Editing an antibody Fv against RelE

The target is RelE, the toxin of a bacterial addiction module.

Target sequence: MVRIFVQTLSYMKLLDEKNITGLQEMIEDIILKNPHAGDVIPGLGGLRKLRVADPNRKKGKRGGLRILYLDVPKRELIYLIYLYGKDESENISNDVKKRIFTLVKAIKGE

Starting binder: VH: QVQLQQSGPELVRPGVSVKISCKGSGYDIKYHYMHWVKQSHAESLEWIGVISLFEDYLNYNQKFKDKATMTVDISSSTAYLELARLTSEDSAIYYCARSPIYEAYFDYWGQGTLVTVSS VL: DIVMTQTPKFLLVSAGDKVTITCKASQSVNYQLTWYQQKPGQSPKLLIYYAFRRAAGVPDRFTGSGYGTDFTFTISTVQAEDLAVYFCQQTFIIPMTFGGGTKVEIK

The site spans the target's first strand and the helix after it, a stretch from Arg75 to Tyr79, and the C-terminal helix. Residues and edits marked heavy or light are the binder's, numbered sequentially along each chain; all others are the target's. Every structure and outcome here is computed, and none is measured. The starting binder is the first lead.

Step 1. Problem: Heavy Tyr57 rests on Leu9 and Lys13 and hydrogen-bonds to the Leu9 backbone. Does heavy Y57G weaken binding? Solution: No, predicted binding looks unaffected, and the lead stands. Glycine only grazes Leu9, so the ring appears dispensable despite its contacts.

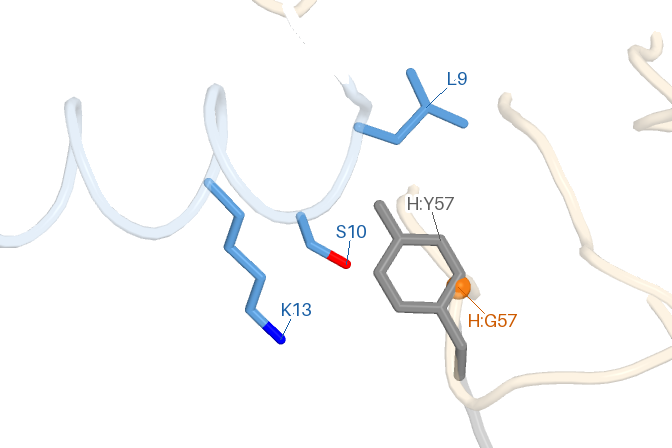
Heavy Y57G beside Leu9, Ser10 and Lys13, with the old side chain gray, the new one orange and target residues blue. These views use one predicted model apiece and draw its polar contacts as dashes; some don't hold up in repeat predictions, and the text doesn't count them.

Step 2. Problem: Light Phe92 lies against Gln7. Is binding impaired by light F92V? Solution: No, it is preserved in the model, and the lead is unchanged. Valine still meets Gln7, suggesting that a small hydrophobic group can do the phenyl ring's job.

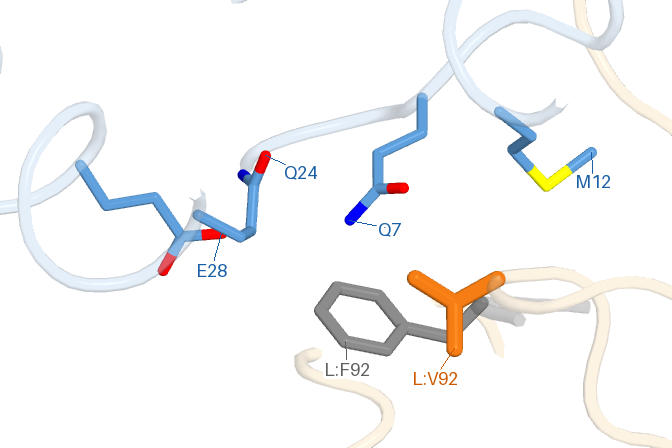
Light F92V with Gln7, Met12, Gln24 and Glu28.

Step 3. Problem: Heavy Val50 grazes Leu9, while light Arg53 leans on Leu77 and hydrogen-bonds to the Arg75 backbone. Is it true that heavy V50L + light R53H would leave binding unaffected? Solution: No, predicted binding drops sharply, and both edits are discarded. No reliable pose emerges. Histidine may be too short to reach that backbone, or leucine may crowd its neighbors.

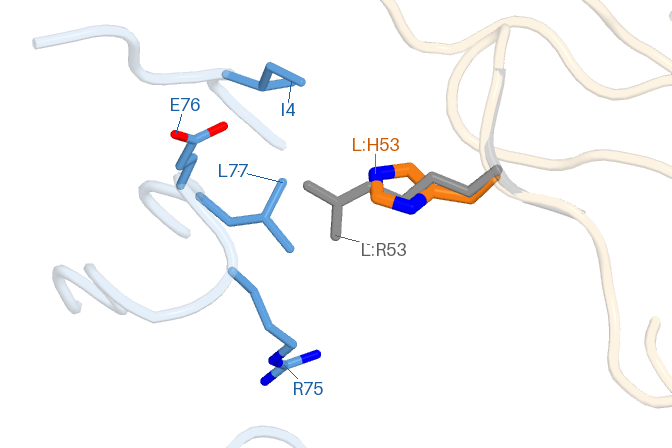
Light R53H overlaid on the current lead's pose, with Ile4, Arg75, Glu76 and Leu77.

Step 4. Problem: Heavy Tyr102 touches Tyr79, Ala106 and Ile107; light Tyr50 covers Val6 and Leu77 and hydrogen-bonds to Tyr79. Would heavy Y102L + light Y50V lose grip on the target? Solution: Yes, the modelled grip loosens, so neither is kept. The pose is uncertain, but smaller aliphatic groups plausibly leave this largely hydrophobic surface underfilled.

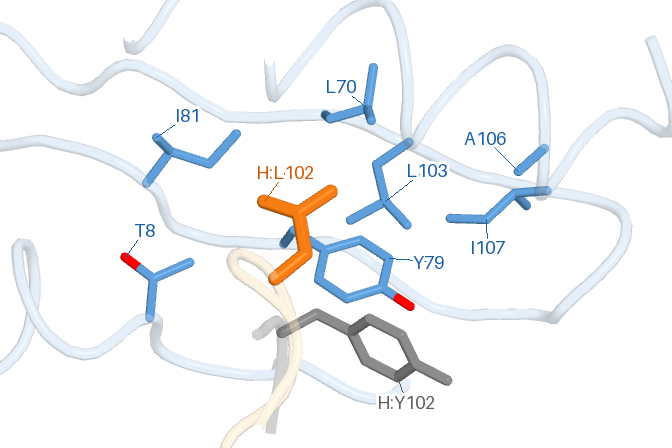
Heavy Y102L with Tyr79, Leu103, Ala106 and Ile107.

Step 5. Problem: Light Phe92 has Gln7 as its partner. If the binder carried light F92Y, would binding get stronger? Solution: Yes, it is predicted to, and this becomes the current lead. Tyrosine keeps Gln7, reaches Gln24 and Glu28, and hydrogen-bonds to Glu28. The added hydroxyl probably suits this polar helix face, offering a donor that phenylalanine and valine lack.

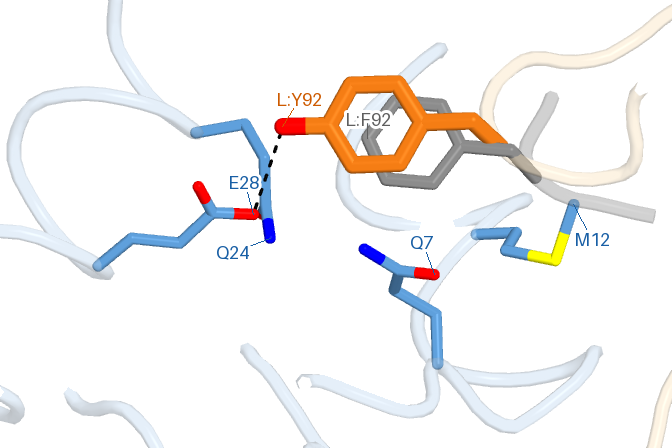
Light F92Y with Gln7, Gln24 and Glu28.

Step 6. Problem: Light Ile93 only brushes Met12. Does light I93T reduce affinity? Solution: No, computed affinity seems steady, and the edit is set aside. Threonine is just as peripheral, which likely explains why its polarity matters little.

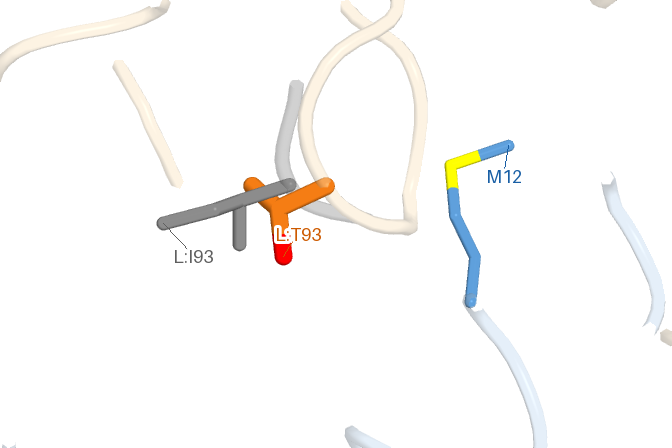
Light I93T beside Met12.

Step 7. Problem: Light Tyr31 sits on Val2 and Ile4. Does light Y31H weaken binding? Solution: No, predicted binding looks much the same, and the lead keeps tyrosine. Histidine gives up Val2 but holds Ile4, so a smaller ring seems adequate here.

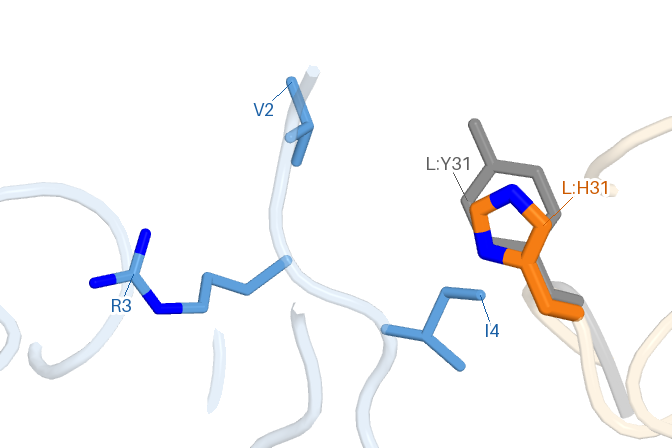
Light Y31H with Val2, Arg3 and Ile4.

Step 8. Problem: Light Tyr31 covers Val2 and Ile4; light Tyr92 touches Gln7 and Gln24 and hydrogen-bonds to Glu28. Is binding impaired by light Y31R + Y92G? Solution: Yes, the model finds it impaired, and both are dropped. Arginine retains only Ile4, and glycine scarcely reaches Gln7 and Met12. Losing the Glu28 bond is a likely cause, given step 5, though arginine may contribute.

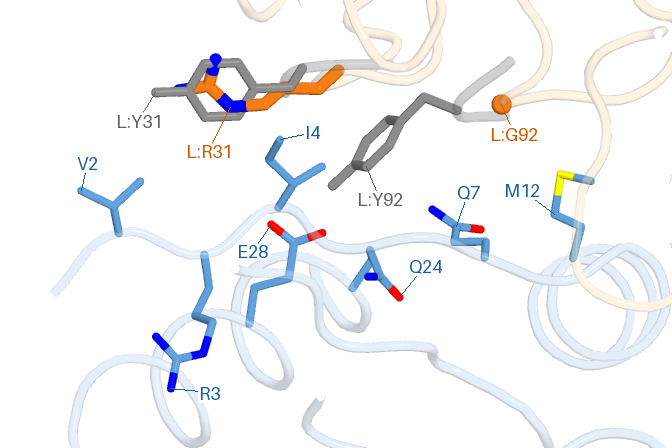
Light Y31R + Y92G with Val2, Ile4, Gln7, Gln24 and Glu28.

Step 9. Problem: Heavy Tyr57 meets Leu9 and Lys13, and light Tyr50 now spans Ile4, Val6 and Leu77. Is it true that heavy Y57K + light Y50W would leave binding unaffected? Solution: No, predicted binding falls steeply, and the lead stands. Lysine lands near Arg99; tryptophan loses Ile4, and light Arg53 loses its backbone bond. Since glycine was tolerated at heavy 57, charge repulsion or tryptophan's bulk is a likelier cause than the missing heavy-chain ring.

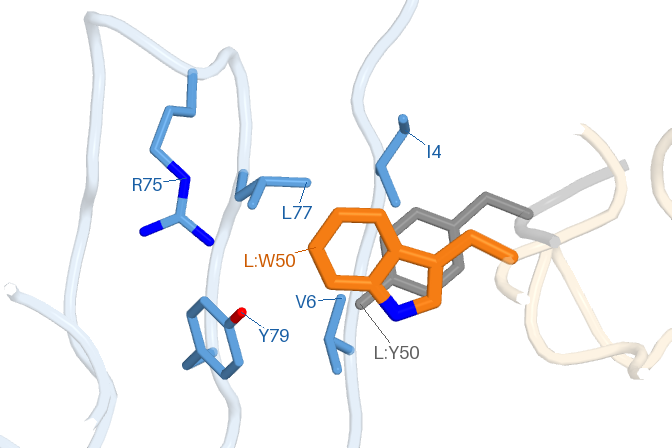
Light Y50W with Ile4, Val6, Arg75, Leu77 and Tyr79.

Step 10. Problem: Heavy Tyr33 rests on Leu9, and heavy Phe54 on Arg99. Would heavy Y33R + F54P lose grip on the target? Solution: Yes, its grip is expected to loosen, and neither edit survives. Arginine still touches Leu9, but proline makes no lasting contact, and heavy Leu58 and Asn59 release Lys13. Proline may distort the loop, or positive charge may suit this basic neighborhood poorly.

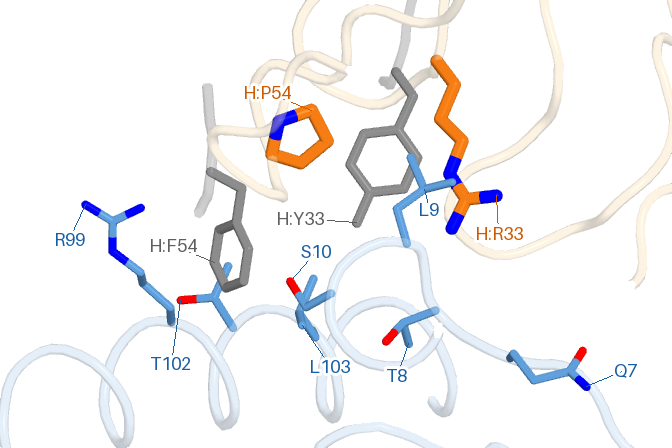
Heavy Y33R + F54P with Leu9, Arg99, Thr102 and Leu103.

Step 11. Problem: Heavy Ile101 lies against Leu103. If the binder carried heavy I101Y, would binding get stronger? Solution: No, predicted binding stays about the same, so isoleucine remains. Tyrosine meets the same leucine, and its extra bulk apparently finds no further partner.

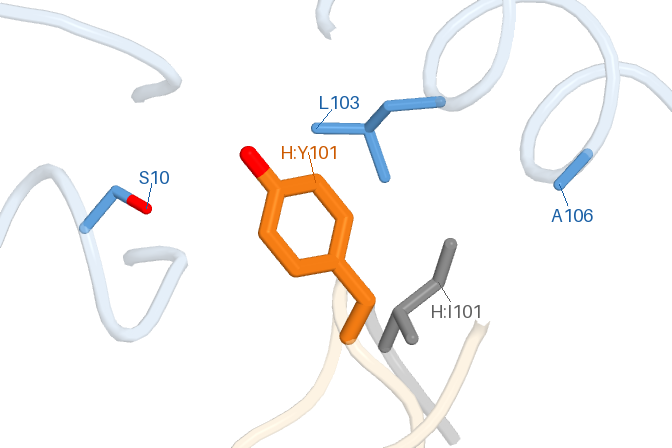
Heavy I101Y with Ser10, Leu103 and Ala106.

Step 12. Problem: Heavy Tyr102 contacts Tyr79, Leu103, Ala106 and Ile107, while light Tyr31 covers Val2 and Ile4. Does heavy Y102F + light Y31Q reduce affinity? Solution: Yes, computed affinity seems to decrease, and the pair is left behind. Phenylalanine trades Tyr79 and Ala106 for Thr8, Ile81 and Val104; glutamine keeps only Ile4. The shifted ring or the lost light-chain ring could be responsible, but the contacts do not settle it.

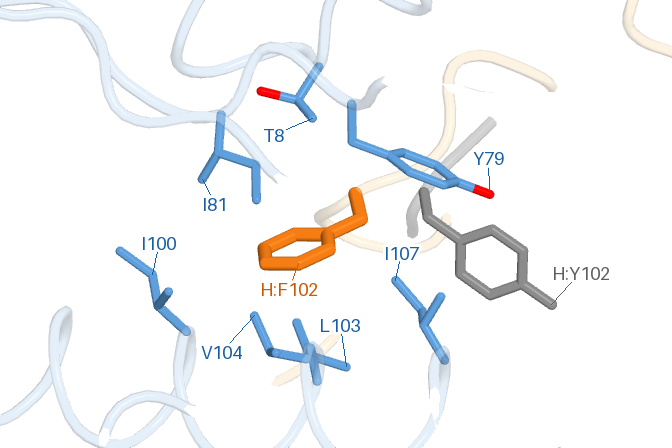
Heavy Y102F with Thr8, Tyr79, Ile81, Leu103, Val104 and Ile107.

Step 13. Problem: Heavy Tyr33 and Tyr57 both touch Leu9, and the latter also meets Lys13 and bonds to the Leu9 backbone. Does heavy Y33H + Y57I weaken binding? Solution: No, it strengthens predicted binding, and both edits enter the current lead. Histidine holds Leu9, and isoleucine lies across Leu9, Ser10 and Lys13. Heavy Glu55 gains hydrogen bonds to the Leu9 and Ser10 backbone, although heavy Tyr102 loses some packing. The two smaller side chains may together let the loop settle closer.

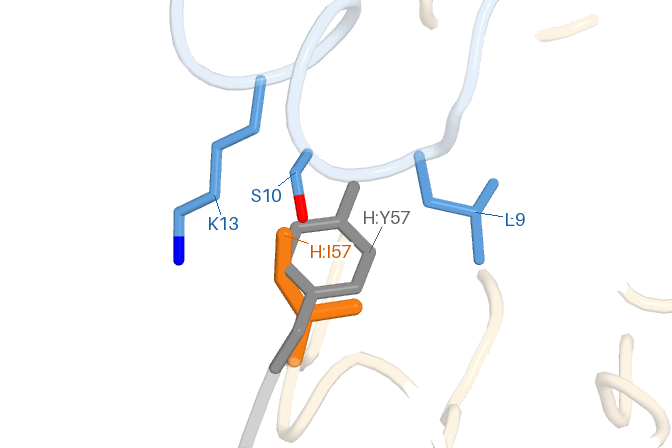
Heavy Y57I with Leu9, Ser10 and Lys13.

Step 14. Problem: Light Gln32 hydrogen-bonds to the Phe5 backbone, and light Ile94 touches Met12. Is binding impaired by light Q32G + I94L? Solution: No, it is preserved in the prediction, and the lead is unchanged. Leucine keeps Met12, while glycine has no stable partner. The lost bond may be minor, or offset as light Tyr92 meets Phe5.

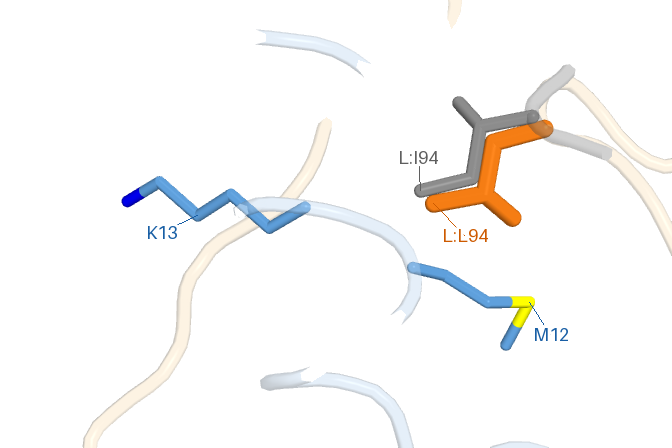
Light I94L with Met12 and Lys13.

Step 15. Problem: Light Asn30 touches Phe5 and bonds to its backbone; light Tyr92 meets Gln7 and Gln24 and bonds to Glu28. Is it true that light N30R + Y92R would leave binding unaffected? Solution: No, predicted binding rises, and this becomes the current lead. Light Arg30 stays on Phe5 and forms salt bridges with Glu28 and Asp29, while light Arg92 bridges to Glu25 and Glu28. Long, positive side chains likely complement this acidic helix, though their separate shares are unknown.

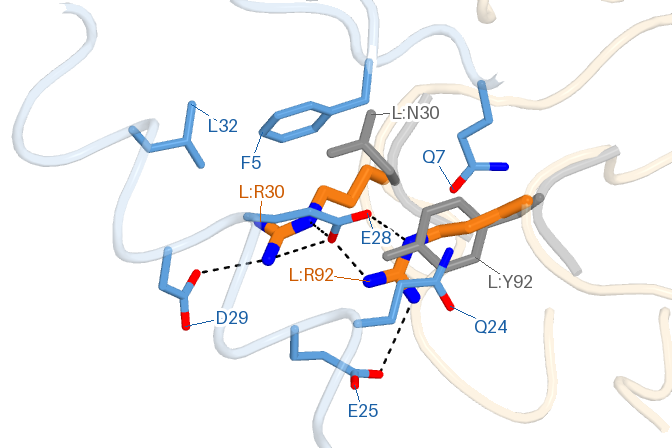
Light N30R + Y92R with Phe5, Gln24, Glu25, Glu28 and Asp29.

The best design overall carries heavy Y33H + Y57I and light N30R + F92R. It is predicted to bind far better than the start, with a confidently modelled interface.

Final binder: VH: QVQLQQSGPELVRPGVSVKISCKGSGYDIKYHHMHWVKQSHAESLEWIGVISLFEDILNYNQKFKDKATMTVDISSSTAYLELARLTSEDSAIYYCARSPIYEAYFDYWGQGTLVTVSS VL: DIVMTQTPKFLLVSAGDKVTITCKASQSVRYQLTWYQQKPGQSPKLLIYYAFRRAAGVPDRFTGSGYGTDFTFTISTVQAEDLAVYFCQQTRIIPMTFGGGTKVEIK

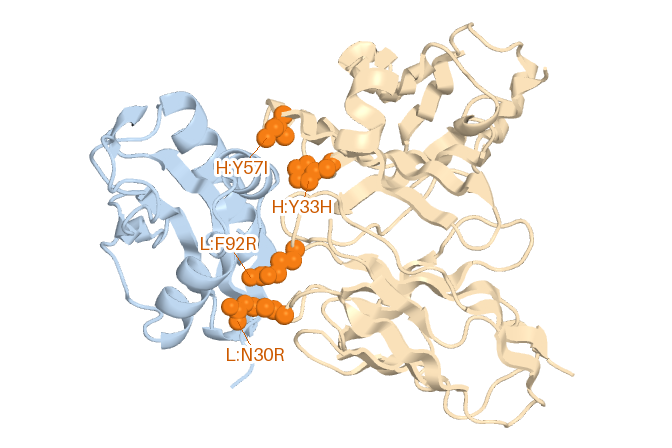
The final complex, with the target pale blue, the binder pale orange and side chains that differ from the start as orange spheres.

What does RelE want from a binder? The predictions favor arginines at light 30 and 92, facing Glu25, Glu28 and Asp29. Around Leu9, they favor compact histidine and isoleucine at heavy 33 and 57, with heavy Glu55 bonding to the target backbone and heavy Phe54 and Asp56 engaging Arg99. They also favor keeping light Tyr50 over Ile4, Val6 and Leu77, light Arg53 beside Arg75 and Glu76, heavy Tyr102 between Tyr79 and Ala106, and a ring at light 31. Light 32, 93 and 94 and heavy 101 tolerate the replacements tried.

The cautions all come from paired edits, so individual blame is uncertain. The predictions disfavor positive charge at heavy 33 or 57, proline at heavy 54, glycine at light 92, leucine at heavy 50 together with histidine at light 53, and the replacements tried for light Tyr50 and heavy Tyr102.